# Reading an Antibody Interface, One Mutant at a Time

The target is a DUF306 domain-containing protein from Hyphomicrobiales, possibly one domain of a longer chain. DUF marks a domain of unknown function. The binder is an antibody Fv, a heavy-chain and a light-chain variable domain. Every structure and every outcome here is computed; nothing was measured at the bench.

Target sequence: MSLDAARMPGSKRIPSLEIGDNGEGVLELWCKGGKGQFSVAGNTIIFVPGAMENRNCPPERAQADDDLLAALGDTATWRRQGDLVTLTGSKTLRFRLNTN

Starting antibody, heavy chain then light chain: VH: QVQLQQSDAELVKPGASVKISCKASGYTFTNLFIHWAKQKPEQGLEWIGYIFPGNGTTKYNEKFKGKATLTADKSSSTAYMQLNSLTSEDSAVYFCKRWPLDHWGQGTTLTVSS VL: DIQMTQSPASLSVSVGETVTITCRASENINNALAWYQQKQGKSPQLLVYAASILADGVPSRFSGSGSGTQYSLKINSLQSEDFGSYYCQHFLTPPRTFGGGTRLEIK

Folding the sequences together gives this model.
Amino acid sequence: MSLDAARMPGSKRIPSLEIGDNGEGVLELWCKGGKGQFSVAGNTIIFVPGAMENRNCPPERAQADDDLLAALGDTATWRRQGDLVTLTGSKTLRFRLNTN
Amino acid sequence: QVQLQQSDAELVKPGASVKISCKASGYTFTNLFIHWAKQKPEQGLEWIGYIFPGNGTTKYNEKFKGKATLTADKSSSTAYMQLNSLTSEDSAVYFCKRWPLDHWGQGTTLTVSS
Amino acid sequence: DIQMTQSPASLSVSVGETVTITCRASENINNALAWYQQKQGKSPQLLVYAASILADGVPSRFSGSGSGTQYSLKINSLQSEDFGSYYCQHFLTPPRTFGGGTRLEIK
């Protein structure tokens, strides 16, 4: 699923998450790629970041990646409405499923 | 092995400030939140706030706004809590902890005495 | 702010007994609840998260249950090492408040 957001100027990338049946996550952020674990219990979701790729990221994309990791790490609940997946903590992240 | 090593006990006078440290090791410091809690012997645990060291994002319990300031130093993998304008009501044990992979520091005892 | 009301405040019990500690949230917390054990003079340790999931290494005599605003921690066949204080905490939205605690003492 891809983040419901505009691309950063000069970027070909929009962040995406792949979440496997066991909660294993493969992440593409604004610059970094990485892995993590999503633990789901009913409406509760907890994200634990794993290894992140050591890339030579521009400062503004490195900052955007850190902001996205903070928002993911602060997530407590999730909801799905059709193709839209919403992760909610102190902030709300919206993702679109990559169907079609 | 994960450790959160807190600074030593402090004895200070009213009106002073103190800065408690929480040095992290055994994991990527910038990946997980550091939370802070206060514990008085008769009053249990109070949540003070958190910081995300990766970007410096903080949230505070309204009760502690103006009292506590949370910071993090990525280069030393150390989180800090500064407490200002100390009174005897600030005498407590203060803990840092990471979340969601829960791990607690050993606690720092603060005694504010005239 | 979400308030957590924990009961009882203290219990005096014998080894082998079964104990239930309750925690009530002032609004629905969607199972975003953790339980901690704190032995005297030590840091708290996580027992349960997401209302019912045992943390690694926690004995199976501990269990968490509940939903919505009502949650419980149960200790079957209490052991001598289980004496201490117990706290609930929600982790839904800041402030992430704790319950008032339950002190579990040997009778």
């Amino acid at each position: 699923m891809s983040l419901d957001a505009a691309r950063m100027p000069g970027s070909k990338r929009i962040p995406s998450l792949e979440i496997g049946d066991n909660g294993e996550g493969v992440l593409e952020l604004w610059c970094k790629g990485g892995k993590g674990q999503f633990s789901v219990a009913g409406n509760t979701i907890i994200f634990v970041p794993g290894a992140m790729e050591n890339r030579n990221c521009p400062p503004e994309r490195a900052q955007a990646d850190d902001d996205l990791l903070a928002a993911l790490g602060d997530t407590a609940t999730w909801r799905r409405q059709g193709d839209l997946v919403t992760l909610t903590g102190s902030k709300t992240l919206r993702f679109r499923l990559n169907t079609n | 092995q994960v450790q959160l090593q807190q600074s030593d006990a402090e004895l200070v006078k009213p009106g002073a400030s103190v800065k408690i440290s929480c040095k992290a090791s055994g994991y990527t410091f910038t990946n997980l939140f550091i939370h802070w809690a206060k514990q008085k012997p008769e009053q249990g645990l109070e949540w003070i706030g958190y910081i995300f060291p990766g970007n410096g994002t903080t949230k505070y319990n309204e009760k502690f706004k103006g009292k506590a300031t949370l910071t993090a130093d990525k280069s030393s993998s150390t989180a800090y809590m500064q407490l200002n304008s100390l009174t005897s009501e600030d005498s407590a044990v203060y803990f840092c902890k990471r979340w969601p992979l829960d791990h607690w520091g050993q606690g720092t005892t603060l005694t504010v005495s005239s | 702010d979400i308030q957590m009301t924990q009961s009882p405040a203290s219990l005096s019990v014998s080894v082998g007994e079964t104990v239930t500690i309750t925690c009530r949230a002032s609004e629905n917390i969607n199972n975003a609840l953790a339980w901690y054990q704190q032995k005297q003079g030590k840091s708290p340790q996580l027992l349960v998260y997401a209302a019912s999931i045992l943390a690694d290494g926690v004995p199976s005599r501990f269990s968490g249950s509940g939903s919505g605003t009502q949650y419980s921690l149960k200790i079957n066949s209490l052991q001598s090492e289980d004496f201490g204080s117990y706290y609930c905490q929600h982790f839904l939205t800041p402030p992430r408040t704790f319950g008032g605690g339950t002190r579990l003492e040997i009778k």

Residues are numbered sequentially along each chain, not by an antibody scheme. The modelled site on the target joins a strand surface, with Thr44, Ile46, Val48 and Pro49, to a helix carrying Asp66, Asp67, Leu69, Ala70 and Asp74. It is therefore part greasy and part acidic. At the start, the heavy chain covers the helix and Pro49, while the light chain lies along the strands and its Arg96 forms a salt bridge with target Asp74.

**Mutants**

1. What happens when the starting design takes three edits together: heavy-chain tyrosine 50 to glutamate, heavy-chain phenylalanine 52 to leucine, and light-chain proline 94 to leucine?
Result: The mutant scores far below the starting design, which remains the best design so far. Heavy-chain Tyr50 had packed on and hydrogen-bonded to target Asp74, Phe52 had covered Leu69 and Ala70, and light-chain Pro94 had only grazed Ser90. The model finds no reliable placement for the mutant, so its new contacts are unknown. Glutamate near Asp74 sets like charges together, a possible contributor, but the three edits cannot be separated.

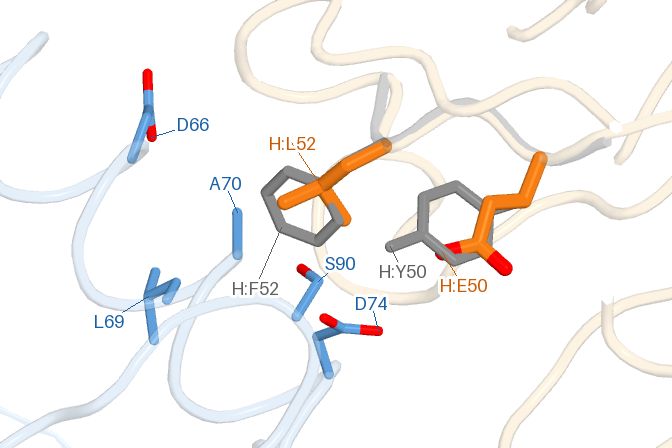
Close-up of heavy-chain phenylalanine 52 to leucine and tyrosine 50 to glutamate, laid onto the earlier design's pose, with old side chains gray, new ones orange, and target Asp66, Leu69, Ala70, Asp74 and Ser90 blue. Throughout, dashed lines are the polar contacts of just the one model drawn; some don't hold up in repeat predictions, and the text doesn't count them.

2. How does the same starting design respond to heavy-chain phenylalanine 33 to aspartate, tyrosine 50 to arginine, and asparagine 55 to valine?
Result: The calculation strongly disfavors this mutant, and the starting design is kept. Heavy-chain Phe33 had packed on target Ala70, Gly73 and Asp74; Tyr50 had met Asp74; Asn55 had packed on Asp66 and hydrogen-bonded to Asp67. The new complex has no dependable modelled pose. Aspartate gives up Phe33's aromatic surface and adds negative charge near Asp74, which may hurt, though no single edit can be blamed.

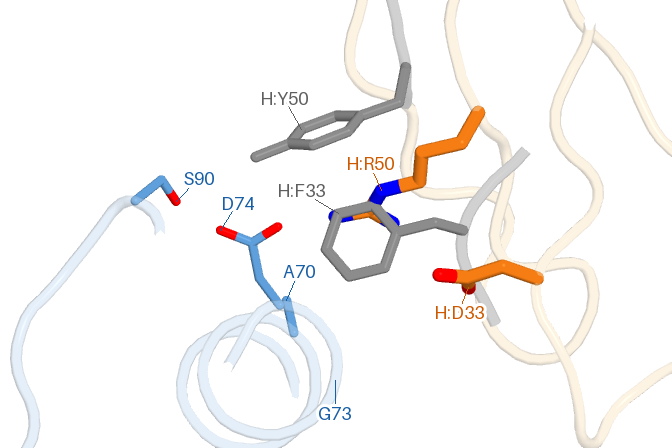
Close-up of heavy-chain phenylalanine 33 to aspartate and tyrosine 50 to arginine, with target Ala70, Gly73, Asp74 and Ser90.

3. Can the starting design take heavy-chain phenylalanine 33 to tyrosine with light-chain leucine 92 to phenylalanine and arginine 96 to isoleucine?
Result: Predicted affinity is much lower, and the starting design still leads. Heavy-chain Phe33 had lain against target Ala70, Gly73 and Asp74, light-chain Leu92 had made slight contact with Ala76 and Thr77, and light-chain Arg96 had bridged to Asp74. The mutant cannot be placed with confidence. Isoleucine has no charge to offer Asp74, so losing the salt bridge is a plausible part of the drop, but the edits were not tested apart.

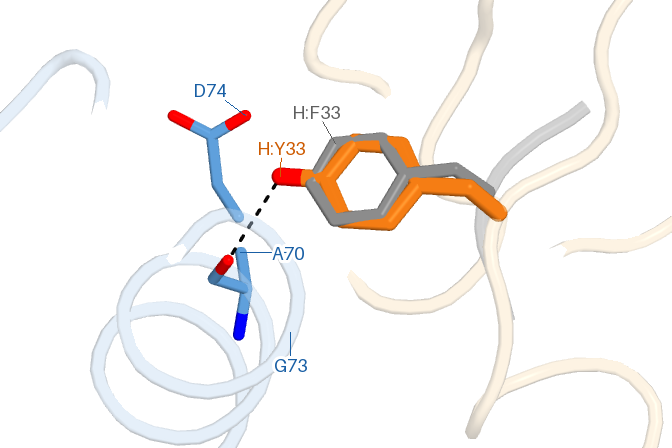
Close-up of heavy-chain phenylalanine 33 to tyrosine, with target Ala70, Gly73 and Asp74.

4. What do heavy-chain proline 100 to glycine, light-chain asparagine 31 to aspartate, and light-chain arginine 96 to glutamine do to the starting design?
Result: A large predicted loss, so the starting design carries on unchanged. Heavy-chain Pro100 had packed on target Ile46 and Val48, light-chain Asn31 had lightly touched Thr44, and Arg96 had held its salt bridge to Asp74. The calculation does not settle on a binding position for the mutant. Glutamine is polar but uncharged and cannot keep that salt bridge; how much this matters beside the other two edits is unknown.

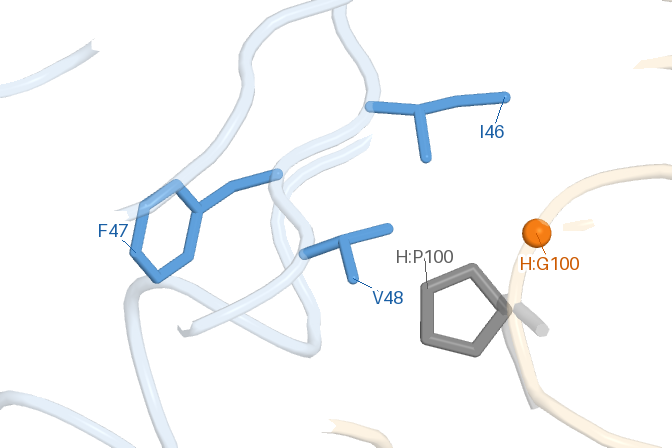
Close-up of heavy-chain proline 100 to glycine, with target Ile46, Phe47 and Val48.

5. What follows from one edit to the starting design, light-chain asparagine 30 to aspartate?
Result: The mutant scores above its parent and becomes the best design so far. Light-chain Asn30 had packed on target Thr77 and made a hydrogen bond to Thr44 through its own backbone. Asp30 keeps the backbone bond but loses the listed packing on Thr77. Elsewhere, heavy-chain Tyr50 gains a hydrogen bond to target Ser90. That added bond may help, but the local contacts do not explain the gain.

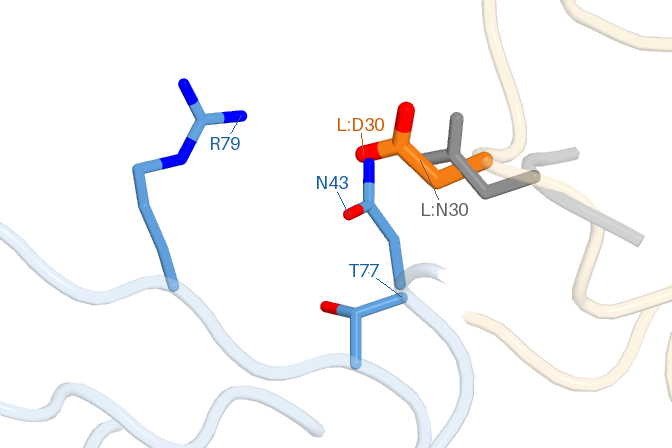
Close-up of light-chain asparagine 30 to aspartate, with target Asn43, Thr77 and Arg79.

6. With light-chain Asp30 now in place, what comes of heavy-chain asparagine 31 to valine, light-chain aspartate 30 to tyrosine, and light-chain alanine 50 to tyrosine?
Result: Predicted affinity falls a long way, and the Asp30 design is retained. Heavy-chain Asn31 had packed on target Pro49, light-chain Asp30 had bonded to Thr44 through its backbone, and light-chain Ala50 had packed on Thr44. The model gives no trustworthy arrangement for the mutant. Tyrosine is far bulkier than alanine, so crowding near Thr44 is possible, though the combination hides each edit's share.

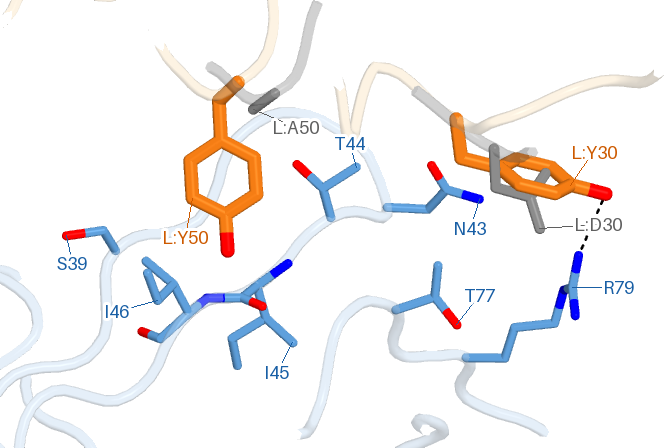
Close-up of light-chain alanine 50 to tyrosine and aspartate 30 to tyrosine, with target Ser39, Asn43, Thr44, Ile45, Ile46, Thr77 and Arg79.

7. Does the best design so far depend on the aromatic ring at light-chain position 49, tested by tyrosine 49 to leucine?
Result: The score is essentially level, and Tyr49 stays. Both Tyr49 and Leu49 pack on target Ile46, which suggests that a nonpolar side chain can stand in for the ring here. The side chain of light-chain Arg96 loses a hydrogen bond to the backbone of Asp74, without a visible cost in the ranking.

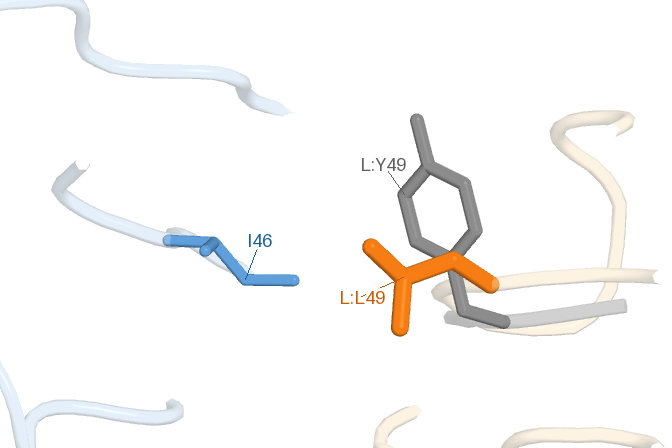
Close-up of light-chain tyrosine 49 to leucine, with target Ile46.

8. How does the Asp30 design fare with heavy-chain phenylalanine 52 to alanine, light-chain aspartate 30 to proline, and light-chain leucine 92 to methionine?
Result: This mutant is heavily disfavored by the calculation, and its parent is kept. Heavy-chain Phe52 had packed on target Leu69 and Ala70, light-chain Asp30 had made its backbone bond to Thr44, and light-chain Leu92 had packed on Thr77. No firm pose is predicted afterward. Alanine offers much less surface to Leu69 and Ala70, a likely handicap, but the other edits may matter as much.

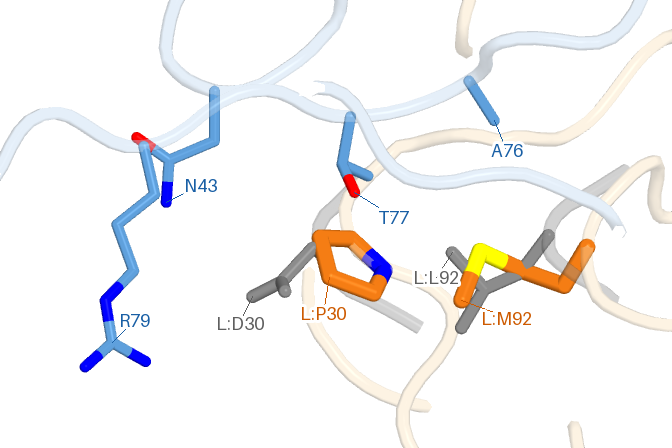
Close-up of light-chain aspartate 30 to proline and leucine 92 to methionine, with target Asn43, Ala76, Thr77 and Arg79.

9. What changes when heavy-chain phenylalanine 52 to tyrosine is the only edit to the best design so far?
Result: A predicted gain, and Tyr52 is carried forward alongside light-chain Asp30. Tyr52 packs on target Leu69 and Ala70 just as Phe52 did, so the aromatic contact survives. Meanwhile light-chain Asp30 and Asn31 lose backbone hydrogen bonds to Thr44, and light-chain Phe91 loses its packing there. The contact changes do not account for the better score.

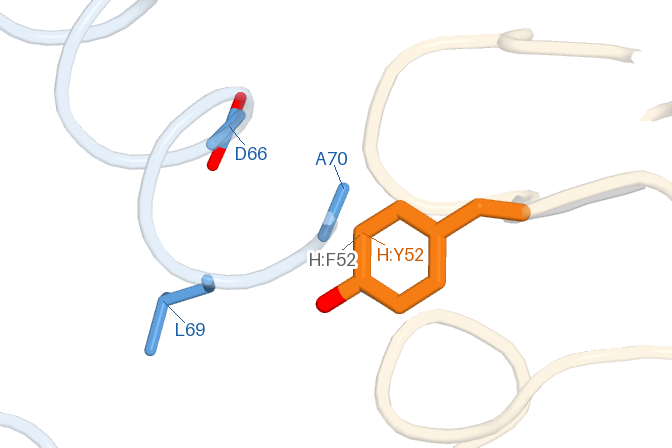
Close-up of heavy-chain phenylalanine 52 to tyrosine, with target Asp66, Leu69 and Ala70.

10. Can light-chain position 49 hold a charge, as in tyrosine 49 to arginine?
Result: The ranking hardly moves, so the design with Tyr49 remains the best so far. Tyr49 had packed on target Ile46; Arg49 only skims it. Heavy-chain Asn31 gains a side-chain hydrogen bond to the backbone of Pro49, Leu32 gains packing on Val48, and Trp99 on Asp74. Against that, heavy-chain Pro100 loses Val48 and light-chain Phe91 loses Ile46. These gains and losses may roughly cancel.

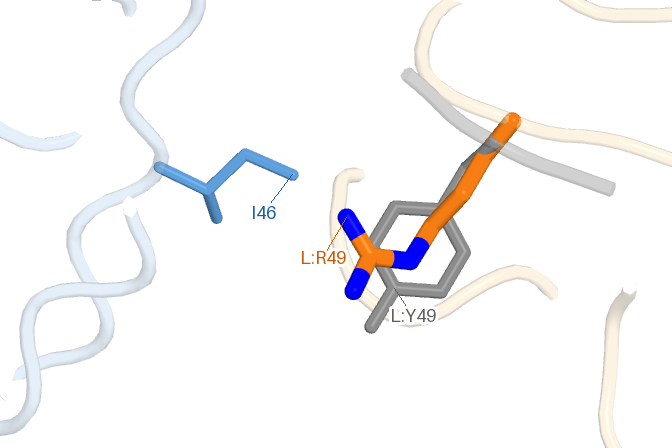
Close-up of light-chain tyrosine 49 to arginine, with target Ile46.

11. What is the effect of heavy-chain leucine 32 to tyrosine, tyrosine 50 to isoleucine, and leucine 101 to methionine on the best design so far?
Result: The mutant ranks far lower, and nothing is carried forward. Heavy-chain Leu32 had made marginal contact with target Val48 and Pro49, Tyr50 had packed on Asp74 and hydrogen-bonded to Asp74 and Ser90, and Leu101 had packed on Val48. The mutant's predicted position is too uncertain to read. Isoleucine's side chain cannot form Tyr50's hydrogen bonds, but whether that drives the result is unresolved.

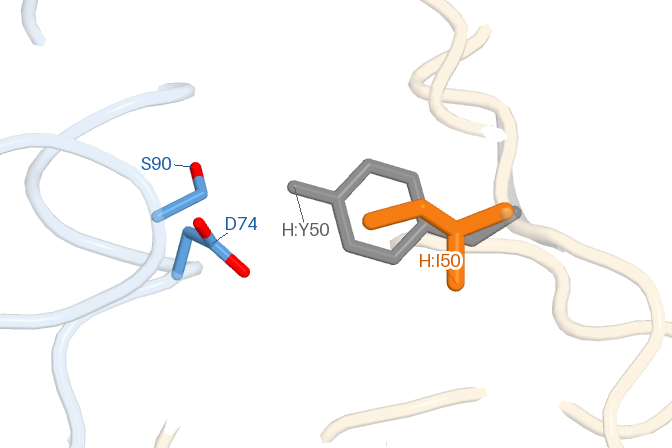
Close-up of heavy-chain tyrosine 50 to isoleucine, laid onto the earlier design's pose, with target Asp74 and Ser90.

12. What if the heavy chain instead takes asparagine 31 to leucine, leucine 32 to phenylalanine, and threonine 57 to valine?
Result: Predicted affinity is higher, and all three edits join the best design so far. Asn31 had packed on target Pro49; Leu31 reaches both Pro49 and Met52. Phe32 turns a faint touch on Val48 and Pro49 into real packing. Position 57 has no steady target contact before or after. Trp99 gains a side-chain hydrogen bond to the backbone of Gly73, and Pro100 gains packing on Pro49 and Gly73, while Tyr50 loses its contacts with Asp74 and Ser90. Added nonpolar surface beside Pro49 may outweigh that loss, though the edits' shares are not isolated.

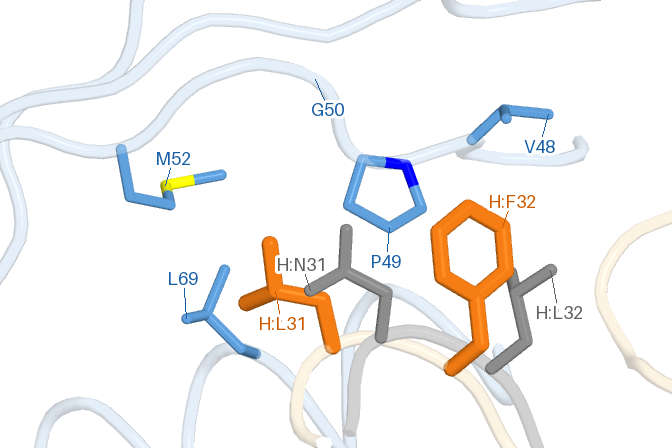
Close-up of heavy-chain asparagine 31 to leucine and leucine 32 to phenylalanine, with target Val48, Pro49, Gly50, Met52 and Leu69.

13. In this new background, what does light-chain tyrosine 49 to glutamine do?
Result: No meaningful change in score, and Tyr49 is kept. Tyr49 had packed on target Ser39 and Ile46; Gln49 holds only Ile46. Heavy-chain Tyr50 regains packing and a hydrogen bond with Asp74, and Asn55 gains packing on Asp66. In exchange, Phe32 loses Val48, and Pro100 loses Pro49 and Gly73. Again, offsetting shifts could explain the tie.

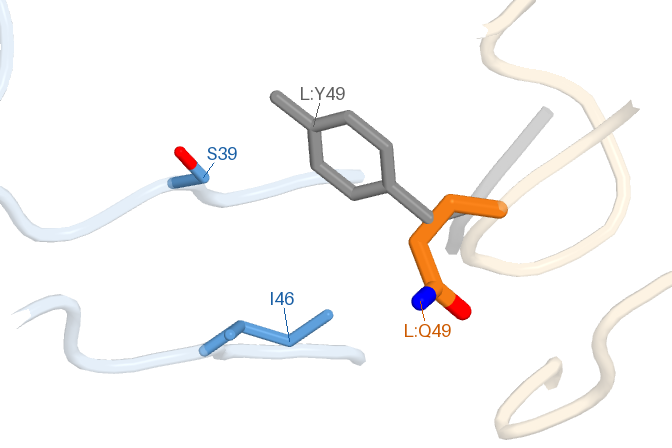
Close-up of light-chain tyrosine 49 to glutamine, with target Ser39 and Ile46.

14. Does a larger aromatic side chain matter at the same place, with light-chain tyrosine 49 to tryptophan?
Result: The two designs score about equally, so the edit is not adopted. Trp49 packs on target Ser39 and Ile46, as Tyr49 did. Heavy-chain Pro100 loses packing on Pro49 and Gly73. Keeping an aromatic ring probably preserves the local contact, while the extra size brings no predicted benefit.

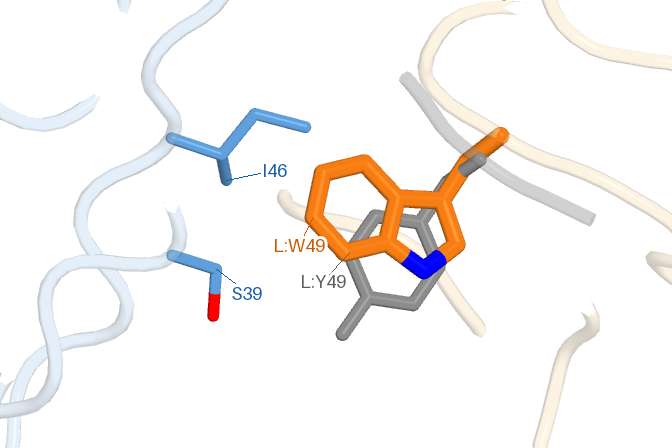
Close-up of light-chain tyrosine 49 to tryptophan, with target Ser39 and Ile46.

15. Is the exact shape of the side chain important at light-chain position 53, tested by isoleucine 53 to leucine?
Result: The calculation sees no real difference, and Ile53 remains. Either residue packs on target Ala41. Both are nonpolar and similar in size, which fits the unchanged ranking.

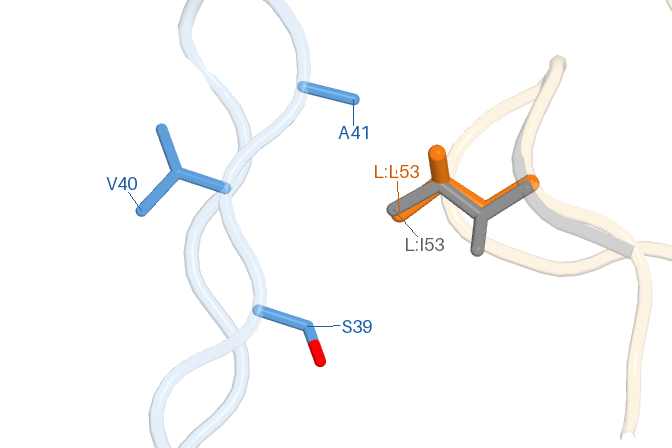
Close-up of light-chain isoleucine 53 to leucine, with target Ser39, Val40 and Ala41.

The overall best is the mutant 12 design: heavy-chain Leu31, Phe32, Tyr52 and Val57, with light-chain Asp30. It is predicted to bind far better than the starting design, and its modelled interface is confident.

Final design, heavy chain then light chain: VH: QVQLQQSDAELVKPGASVKISCKASGYTFTLFFIHWAKQKPEQGLEWIGYIYPGNGVTKYNEKFKGKATLTADKSSSTAYMQLNSLTSEDSAVYFCKRWPLDHWGQGTTLTVSS VL: DIQMTQSPASLSVSVGETVTITCRASENIDNALAWYQQKQGKSPQLLVYAASILADGVPSRFSGSGSGTQYSLKINSLQSEDFGSYYCQHFLTPPRTFGGGTRLEIK

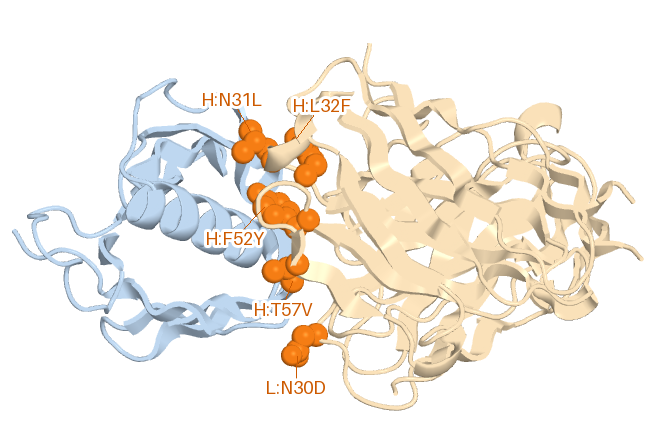
The whole final complex, with the target pale blue, the binder pale orange, and the side chains that differ from the start shown as orange spheres.

**What this target wants from a binder**

The predictions favor nonpolar heavy-chain side chains at 31 and 32, against target Val48, Pro49 and Met52. Leucine and phenylalanine succeed there together, alongside valine 57, so their separate worth is unknown. At heavy-chain 52, an aromatic side chain suits Leu69 and Ala70, and tyrosine is favored over phenylalanine in a direct comparison. Heavy-chain Phe33, Pro100 and Leu101 also carry the modelled interface. Their replacements appear only in failed combinations, so keeping them is prudent rather than proven necessary.

On the light chain, aspartate at 30 is favored over asparagine on its own, for reasons the contacts leave open. Positive Arg96 pairs sensibly with target Asp74, and both mutants lacking it fare far worse, always with other edits present. Small Ala50 fits beside Thr44; tyrosine there is tested only in a poor combination. Position 49 is forgiving, accepting leucine, arginine, glutamine or tryptophan with little change, and position 53 accepts isoleucine or leucine.

It seems wise to avoid adding negative charge near Asp74, or trimming the aromatic surface over Leu69 and Ala70, although both cautions rest on combined edits. Heavy-chain Tyr50 needs a careful reading: its replacements fail in company, yet the best design lacks its contacts with Asp74 and Ser90. A single lost contact, then, does not decide the predicted outcome. Testing edits singly at the contact positions would show which of them matter.